The target is 3-hydroxyacyl-[acyl-carrier-protein] dehydratase FabZ.

Target sequence: MQFNISDIIKILPHSYPFLLVDRVIECDPSKSIKAIKNVTFNEPFFIGHFPNHPIMPGVLIVESLAQASAICILGKGSKSTMENKVVYLMSIENAKFRKPVTPGDTLILQADFKNARLSVCKFECFAYVGEEKVAEATILAMLQNI

Starting minibinder: DSEQIEFLKRVAEAIVEYMRDRSEEAFPDLEVEVKSDESFSLDEEKGQVILFLNAKVVLRPKN

In silico complex, binder last:
């Protein structure tokens, strides 16, 4: 399954400028997802990060992976389908940060569903630029009713 | 390379702070603690310092 930005806006509660996922290129609902984040110089998170040396904050790479994971679990639904649900990042396990991400990069966000217990979902996540893995983490995210 | 390590320490701190802030917003009636550990290794083949991070949110009732 593939999702464009109009689809993603209906799935996730995030809005500009905190919605980071631009496109879903592959999704097997509740199993795996591959998504895209285009990294451009015009993004607000480059303000002061860093003068003459723009680097995407590592925390936003993790947030991008969490958003991809949320899309994988919530699927291609409407905002009414995810009504009264919010996704919280509960833990990051075995995270590795290997290489800076800079303007002009396209992040490939891969998230593989591992298991769920109660309202907590576990994903094994990878971020790539080209074929190079720039970050990885196992993420625990909680689905919570508002 | 001490500059790479200092940069990666700030990355780890930013992630922990982000997790704390999000959790405090989501659970305003609970005490929030983020427990973390980090370590660094050298990938000798690539000459890269790699940050390893574990972090988790711990929620407790307020007094």
């Amino acid at each position: 399954m593939q999702f464009n930005i109009s689809d993603i806006i209906k799935i996730l509660p995030h809005s500009y400028p905190f919605l980071l996922v631009d496109r879903v290129i592959e999704c097997d609902p509740s199993k795996s997802i591959k998504a895209i984040k285009n990294v451009t110089f015009n993004e607000p998170f480059f303000i002061g990060h860093f003068p003459n040396h723009p680097i995407m904050p590592g925390v936003l790479i993790v947030e991008s992976l969490a958003q991809a994971s949320a899309i994988c679990i919530l699927g291609k639904g409407s905002k009414s389908t995810m009504e009264n649900k919010v996704v919280y990042l509960m833990s990051i396990e075995n995270a590795k940060f290997r290489k800076p991400v800079t303007p002009g990069d396209t992040l490939i966000l891969q998230a593989d569903f591992k298991n769920a217990r109660l309202s907590v979902c576990k994903f094994e996540c990878f971020a790539y630029v080209g074929e190079e893995k720039v970050a990885e983490a196992t993420i625990l995210a909680m689905l919570q009713n508002i | 390379d001490s500059e790479q390590i200092e940069f990666l320490k700030r990355v780890a701190e930013a992630i922990v702070e982000y997790m704390r802030d999000r959790s405090e917003e989501a659970f305003p009636d609970l005490e929030v603690e983020v427990k973390s550990d980090e370590s660094f290794s050298l990938d000798e083949e690539k000459g890269q310092v790699i940050l390893f991070l574990n972090a988790k949110v711990v929620l407790r009732p307020k007094n």

All structures and binding outcomes described here were predicted by computer, and none was measured.

## Design 1: F27I and V57I

F27I, in a binder loop, and V57I, in the binder's second strand, together ranked far worse than the starting design, which served as the baseline. Phe27 had rested against the target's Met142, while Val57 had both touched the target's Met90 and shared a backbone hydrogen bond with it. With the two isoleucines, the binder could no longer be placed reliably. Losing the aromatic ring or crowding the strand could have been responsible, but the effects were not separated. Both mutations were dropped.

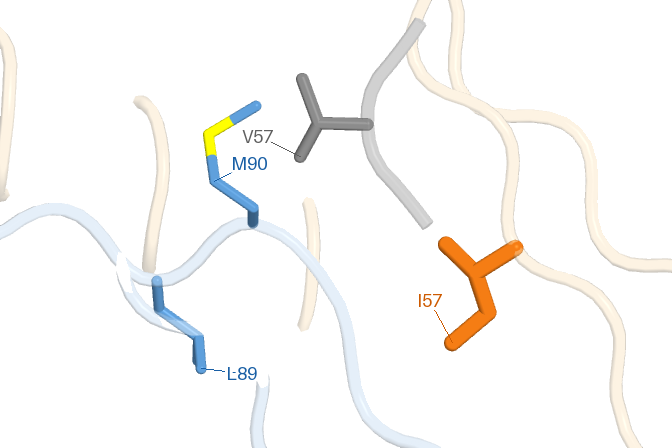
V57I, overlaid on the earlier design's pose near target Leu89 and Met90, with the old side chain gray, the new one orange and the target residues blue. The close-ups each come from a single predicted structure, whose polar contacts are dashed; only those that persist from model to model count as bonds in the text.

## Design 2: L8Q

L8Q, in the binder's first helix, came out ahead in the prediction. Leu8 had made no lasting contact with FabZ, whereas Gln8 formed a hydrogen bond to the backbone of the target's Phe97. An amide can satisfy an exposed backbone group as leucine cannot, which probably explains the gain. Elsewhere, binder Tyr18 lost its packing against target Glu63. This design became the baseline.

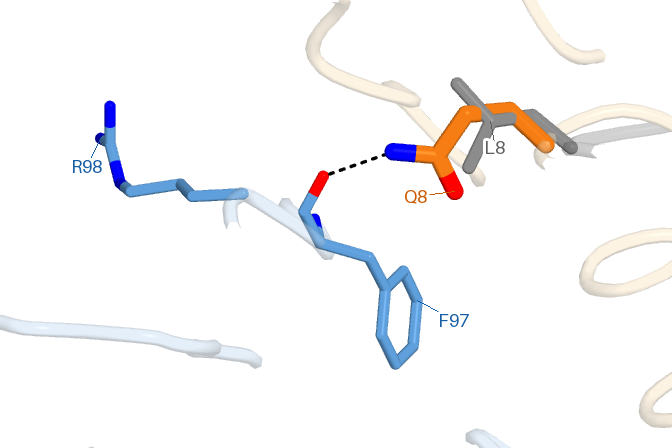
L8Q beside target Phe97 and Arg98.

## Design 3: I50L

The second-strand mutation I50L underperformed the baseline in silico by a wide margin. Ile50 had lain against the target's Arg98, and the leucine variant gave no trustworthy complex. The two side chains are the same size, but isoleucine branches at the beta carbon and favors strands, so shape may have mattered here. Ile50 was kept.

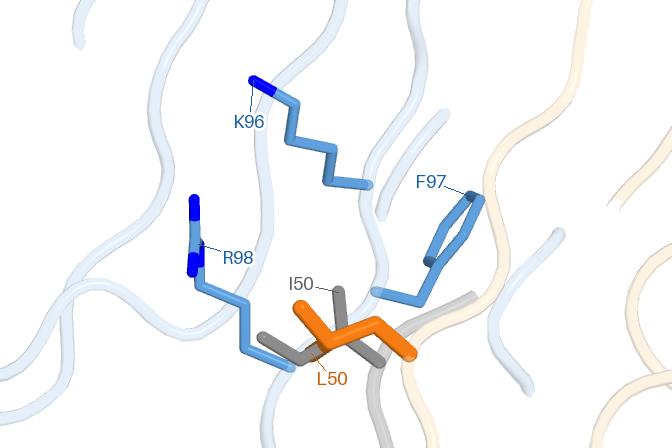
I50L near target Lys96, Phe97 and Arg98.

## Design 4: Q8R and L59R

Combining Q8R in the helix with L59R in the second strand was expected to hurt binding. Arg8 hydrogen-bonded to the target backbone at Arg98, where Gln8 had bonded at Phe97. Arg59 settled against the target's Met90, which Leu59 had only grazed. The shifted bond, or extra positive charge near target Arg98 and Lys99, may have been costly, though neither mutation was tested alone. The baseline stood.

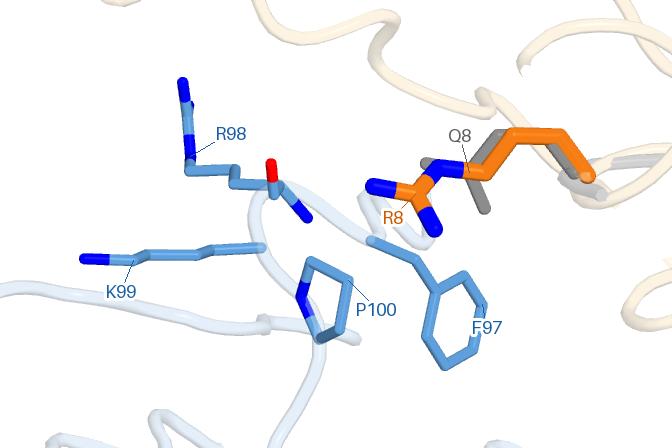
Q8R with target Phe97, Arg98, Lys99 and Pro100.

## Design 5: Q48M and L51I

With Q48M and L51I, both in the second strand, the design came out far behind in the prediction. Gln48 had hydrogen-bonded to the target's Glu132, and Leu51 had held the target's Phe97 through both packing and a backbone hydrogen bond. The variant had no dependable placement. Methionine cannot replace the amide's hydrogen bond, and isoleucine may fit Phe97 less well, so either could have contributed. Neither was retained.

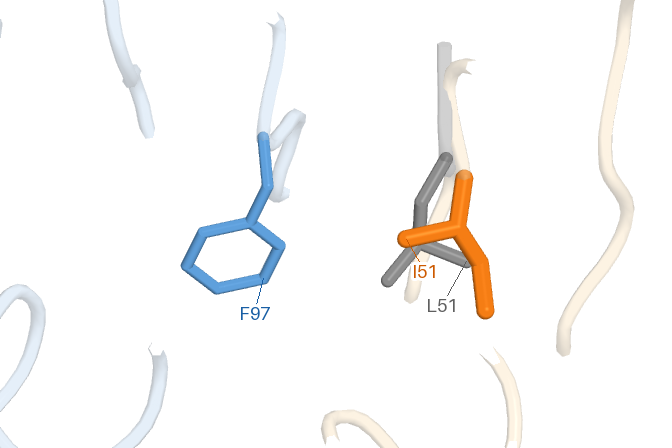
L51I next to target Phe97.

## Design 6: A55N

A55N, further along the same strand, ranked far worse than the baseline. The backbone of Ala55 had paired with that of the target's Ile92, and with asparagine no convincing complex emerged. Backbone pairing does not directly involve the side chain, so the larger, polar group probably lacked room or a bonding partner. Alanine stayed.

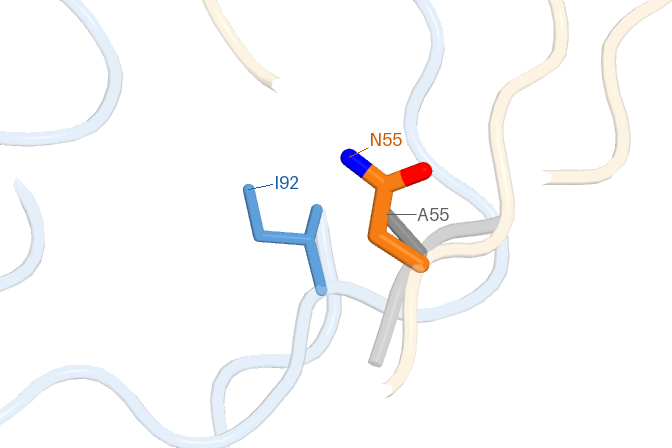
A55N next to target Ile92.

## Design 7: F7L

The helix mutation F7L left the ranking essentially unchanged. Phe7 had leaned on the target's loop residues Ile55 and Pro100. Leu7 met target Phe50 instead, and binder Ala14 gained a contact with target Val59. This hydrophobic patch seemed to accept either an aromatic or an aliphatic side chain. The baseline kept Phe7.

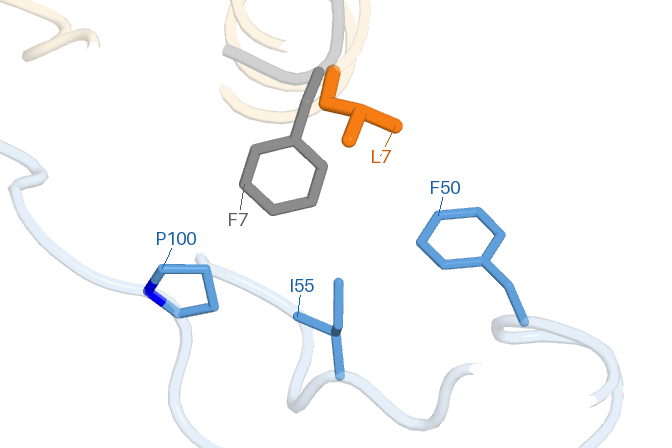
F7L among target Phe50, Ile55 and Pro100.

## Design 8: K56F

K56F, in the second strand, came out about level with the baseline in the prediction. Lysine and phenylalanine both lay against the target's Ser91. Binder Tyr18 regained its packing against target Glu63, and binder Met19 took over from Leu53 against target Ile92. A small polar serine presumably offered the ring little to gain, and the mutation was not carried forward.

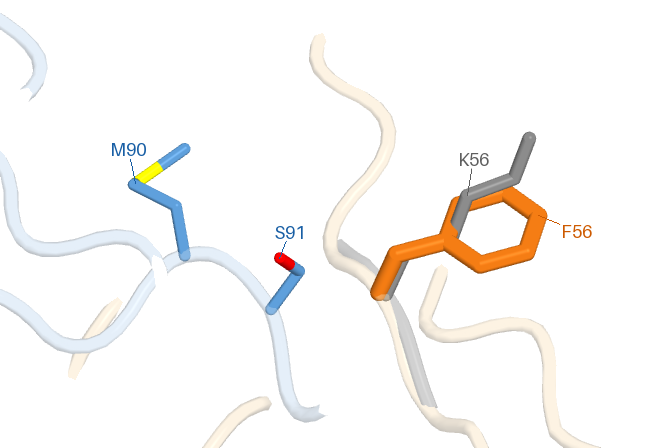
K56F beside target Met90 and Ser91.

## Design 9: M19Y

In the helix, M19Y was expected to hurt binding severely. Met19 had nestled against Leu89 and Ser91 on a target strand, and the tyrosine variant could not be positioned with confidence. Flexible methionine can adapt to a narrow space, which a rigid ring with a hydroxyl may have overfilled. Met19 remained.

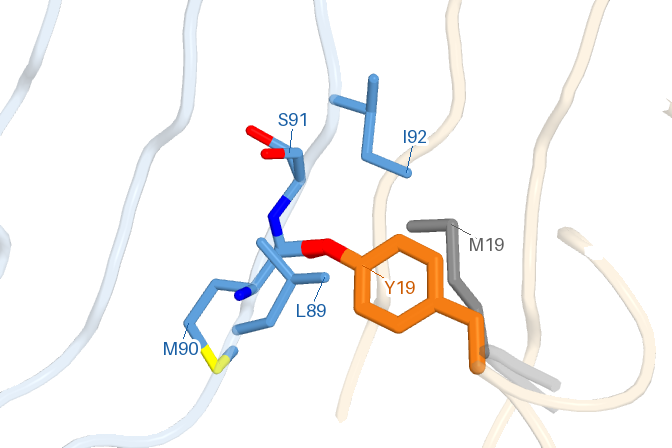
M19Y near target Leu89, Met90, Ser91 and Ile92.

## Design 10: L59F

The strand mutation L59F performed much like the baseline in silico. Phe59 made fuller contact with the target's Met90 than the glancing one of Leu59. Arginine had also reached Met90 in design 4 without an overall gain, suggesting that extra contact from this position was worth little. Leucine was kept.

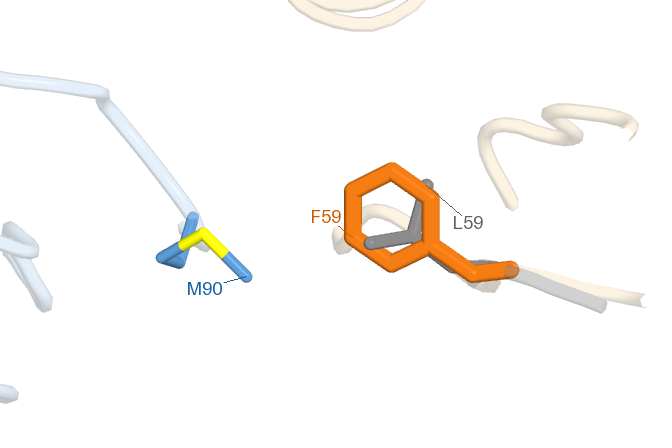
L59F next to target Met90.

## Design 11: L53S

L53S, in the second strand, fell far behind in the prediction. Leu53 had fitted against the target's Ile92 and Phe97 while its backbone paired with target Ala95. With serine, no reliable binding arrangement was found. A small polar side chain cannot cover those hydrophobic residues, and the strand pairing probably depended on that support. The mutation was discarded.

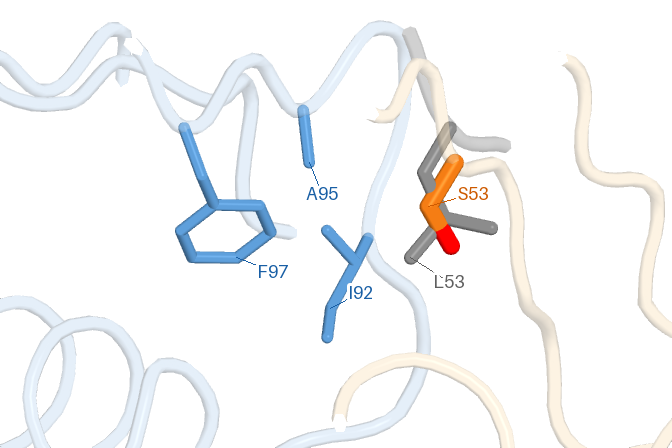
L53S among target Ile92, Ala95 and Phe97.

## Design 12: R22M and N54I

R22M in the helix and N54I in the strand together ranked far worse than the baseline. Both original side chains had hydrogen-bonded to the target backbone, Arg22 at Val87 and Asn54 at Asn94. The hydrophobic replacements could not supply those bonds, and the binder's placement became uncertain. This design alone could not show which loss mattered, and neither mutation was kept.

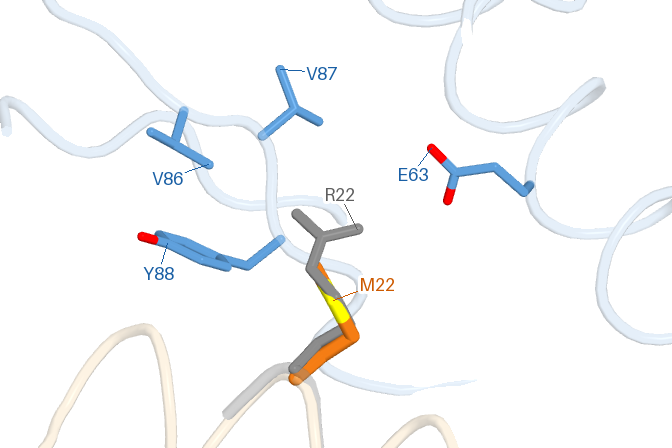
R22M, overlaid on the earlier design's pose, with target Glu63, Val86, Val87 and Tyr88.

## Design 13: R22L

On its own, R22L was expected neither to help nor to hurt appreciably. Leu22 gave up the bond to the target's Val87 backbone and only brushed target Tyr88. Meanwhile, binder Ala14 gained contact with target Val59, and binder Tyr18 with target Glu63 and Leu89, perhaps in compensation. The arginine thus looked dispensable, casting suspicion on N54I in design 12. The baseline was unchanged.

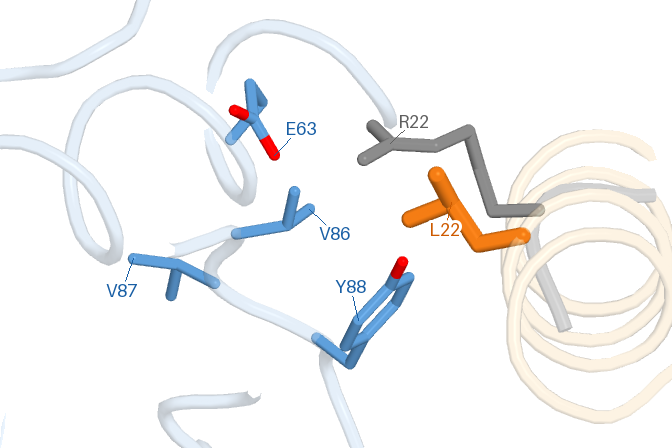
R22L with target Glu63, Val86, Val87 and Tyr88.

## Design 14: N54F

N54F heavily underperformed in silico. Phe54 lay against the target's Glu93, but the hydrogen bond to the backbone of target Asn94 was gone. Binder Met19 also replaced Leu53 against target Ile92, an exchange that had been tolerated in design 8. The missing bond was therefore the likelier cause, consistent with the design containing N54I. Asn54 was retained.

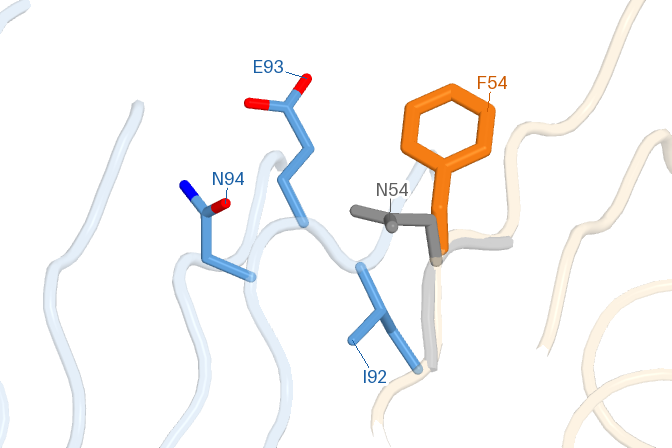
N54F beside target Ile92, Glu93 and Asn94.

## Design 15: Q48Y

Q48Y, in the second strand, outperformed the baseline in silico. Tyr48 preserved the hydrogen bond that glutamine had made to the target's Glu132 and added packing against target Arg98 and Lys99. A ring can lie along the aliphatic stems of these charged residues while its hydroxyl reaches a carboxylate, a combination that probably helped and that methionine in design 5 could not offer. Q48Y joined L8Q in the baseline.

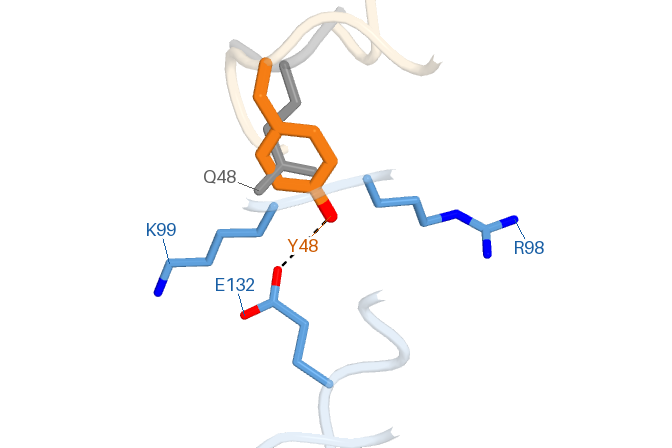
Q48Y among target Arg98, Lys99 and Glu132.

## Design 16: A14E and R22Q

The helix mutations A14E and R22Q together ranked better than the updated baseline. Glu14 pressed against the target's Val59, which alanine had scarcely reached. Arg22 had no persistent contact in this baseline, whereas Gln22 hydrogen-bonded to the target backbone at Val87 and Leu89 and rested against Tyr88. An amide both donates and accepts hydrogen bonds, which plausibly suited this strand, but the credit could not be divided between the mutations. Both were kept.

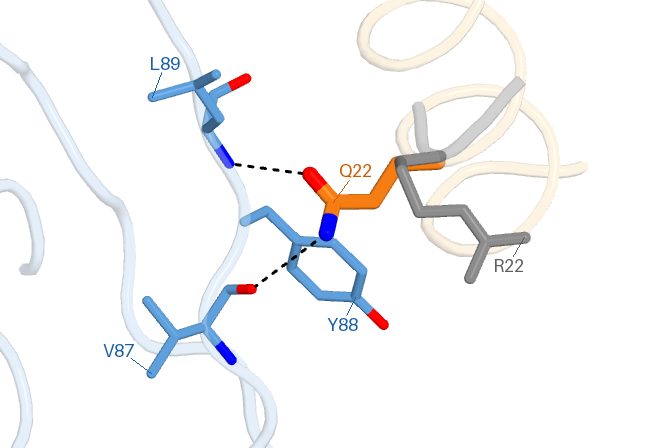
R22Q beside target Val87, Tyr88 and Leu89.

## What FabZ wants from a binder

Design 16, carrying L8Q, A14E, R22Q and Q48Y, was the best overall. It ranked far better than the start, and its interface was predicted with confidence.

Final sequence: DSEQIEFQKRVAEEIVEYMRDQSEEAFPDLEVEVKSDESFSLDEEKGYVILFLNAKVVLRPKN

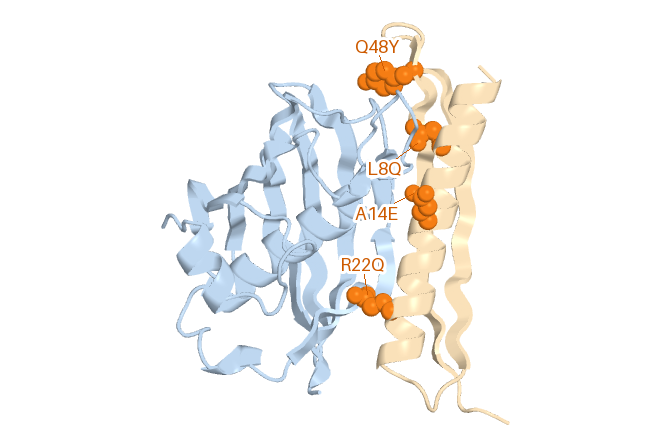
The final complex, with the target pale blue, the binder pale orange and the side chains that differ from the start as orange spheres.

The predictions favored a binder strand paired with the target backbone, joining binder Leu51, Leu53, Ala55 and Val57 to target Phe97, Ala95, Ile92 and Met90, respectively. Along that strand, they preferred beta-branched isoleucine at position 50, a hydrophobic side chain at 53, a hydrogen-bonding asparagine at 54 and a small residue at 55. Position 48 did best with tyrosine, which combined packing with a hydrogen bond.

On the binder helix, they favored flexible methionine at 19 and glutamines that reached the target backbone from 8 and 22, the latter tested only alongside Glu14. Val11, Ile15 and Tyr18, never mutated, covered the hydrophobic surface around target Val59 and Phe97. Binder positions 7, 56 and 59 tolerated the single mutations tried without predicted benefit.

The changes to avoid were a bulky ring at 19, a hydrophobic replacement at 54, serine at 53 and asparagine at 55. Even mild-looking hydrophobic swaps were predicted to be very costly, whether alone, as with I50L, or in the pairs F27I with V57I and Q48M with L51I.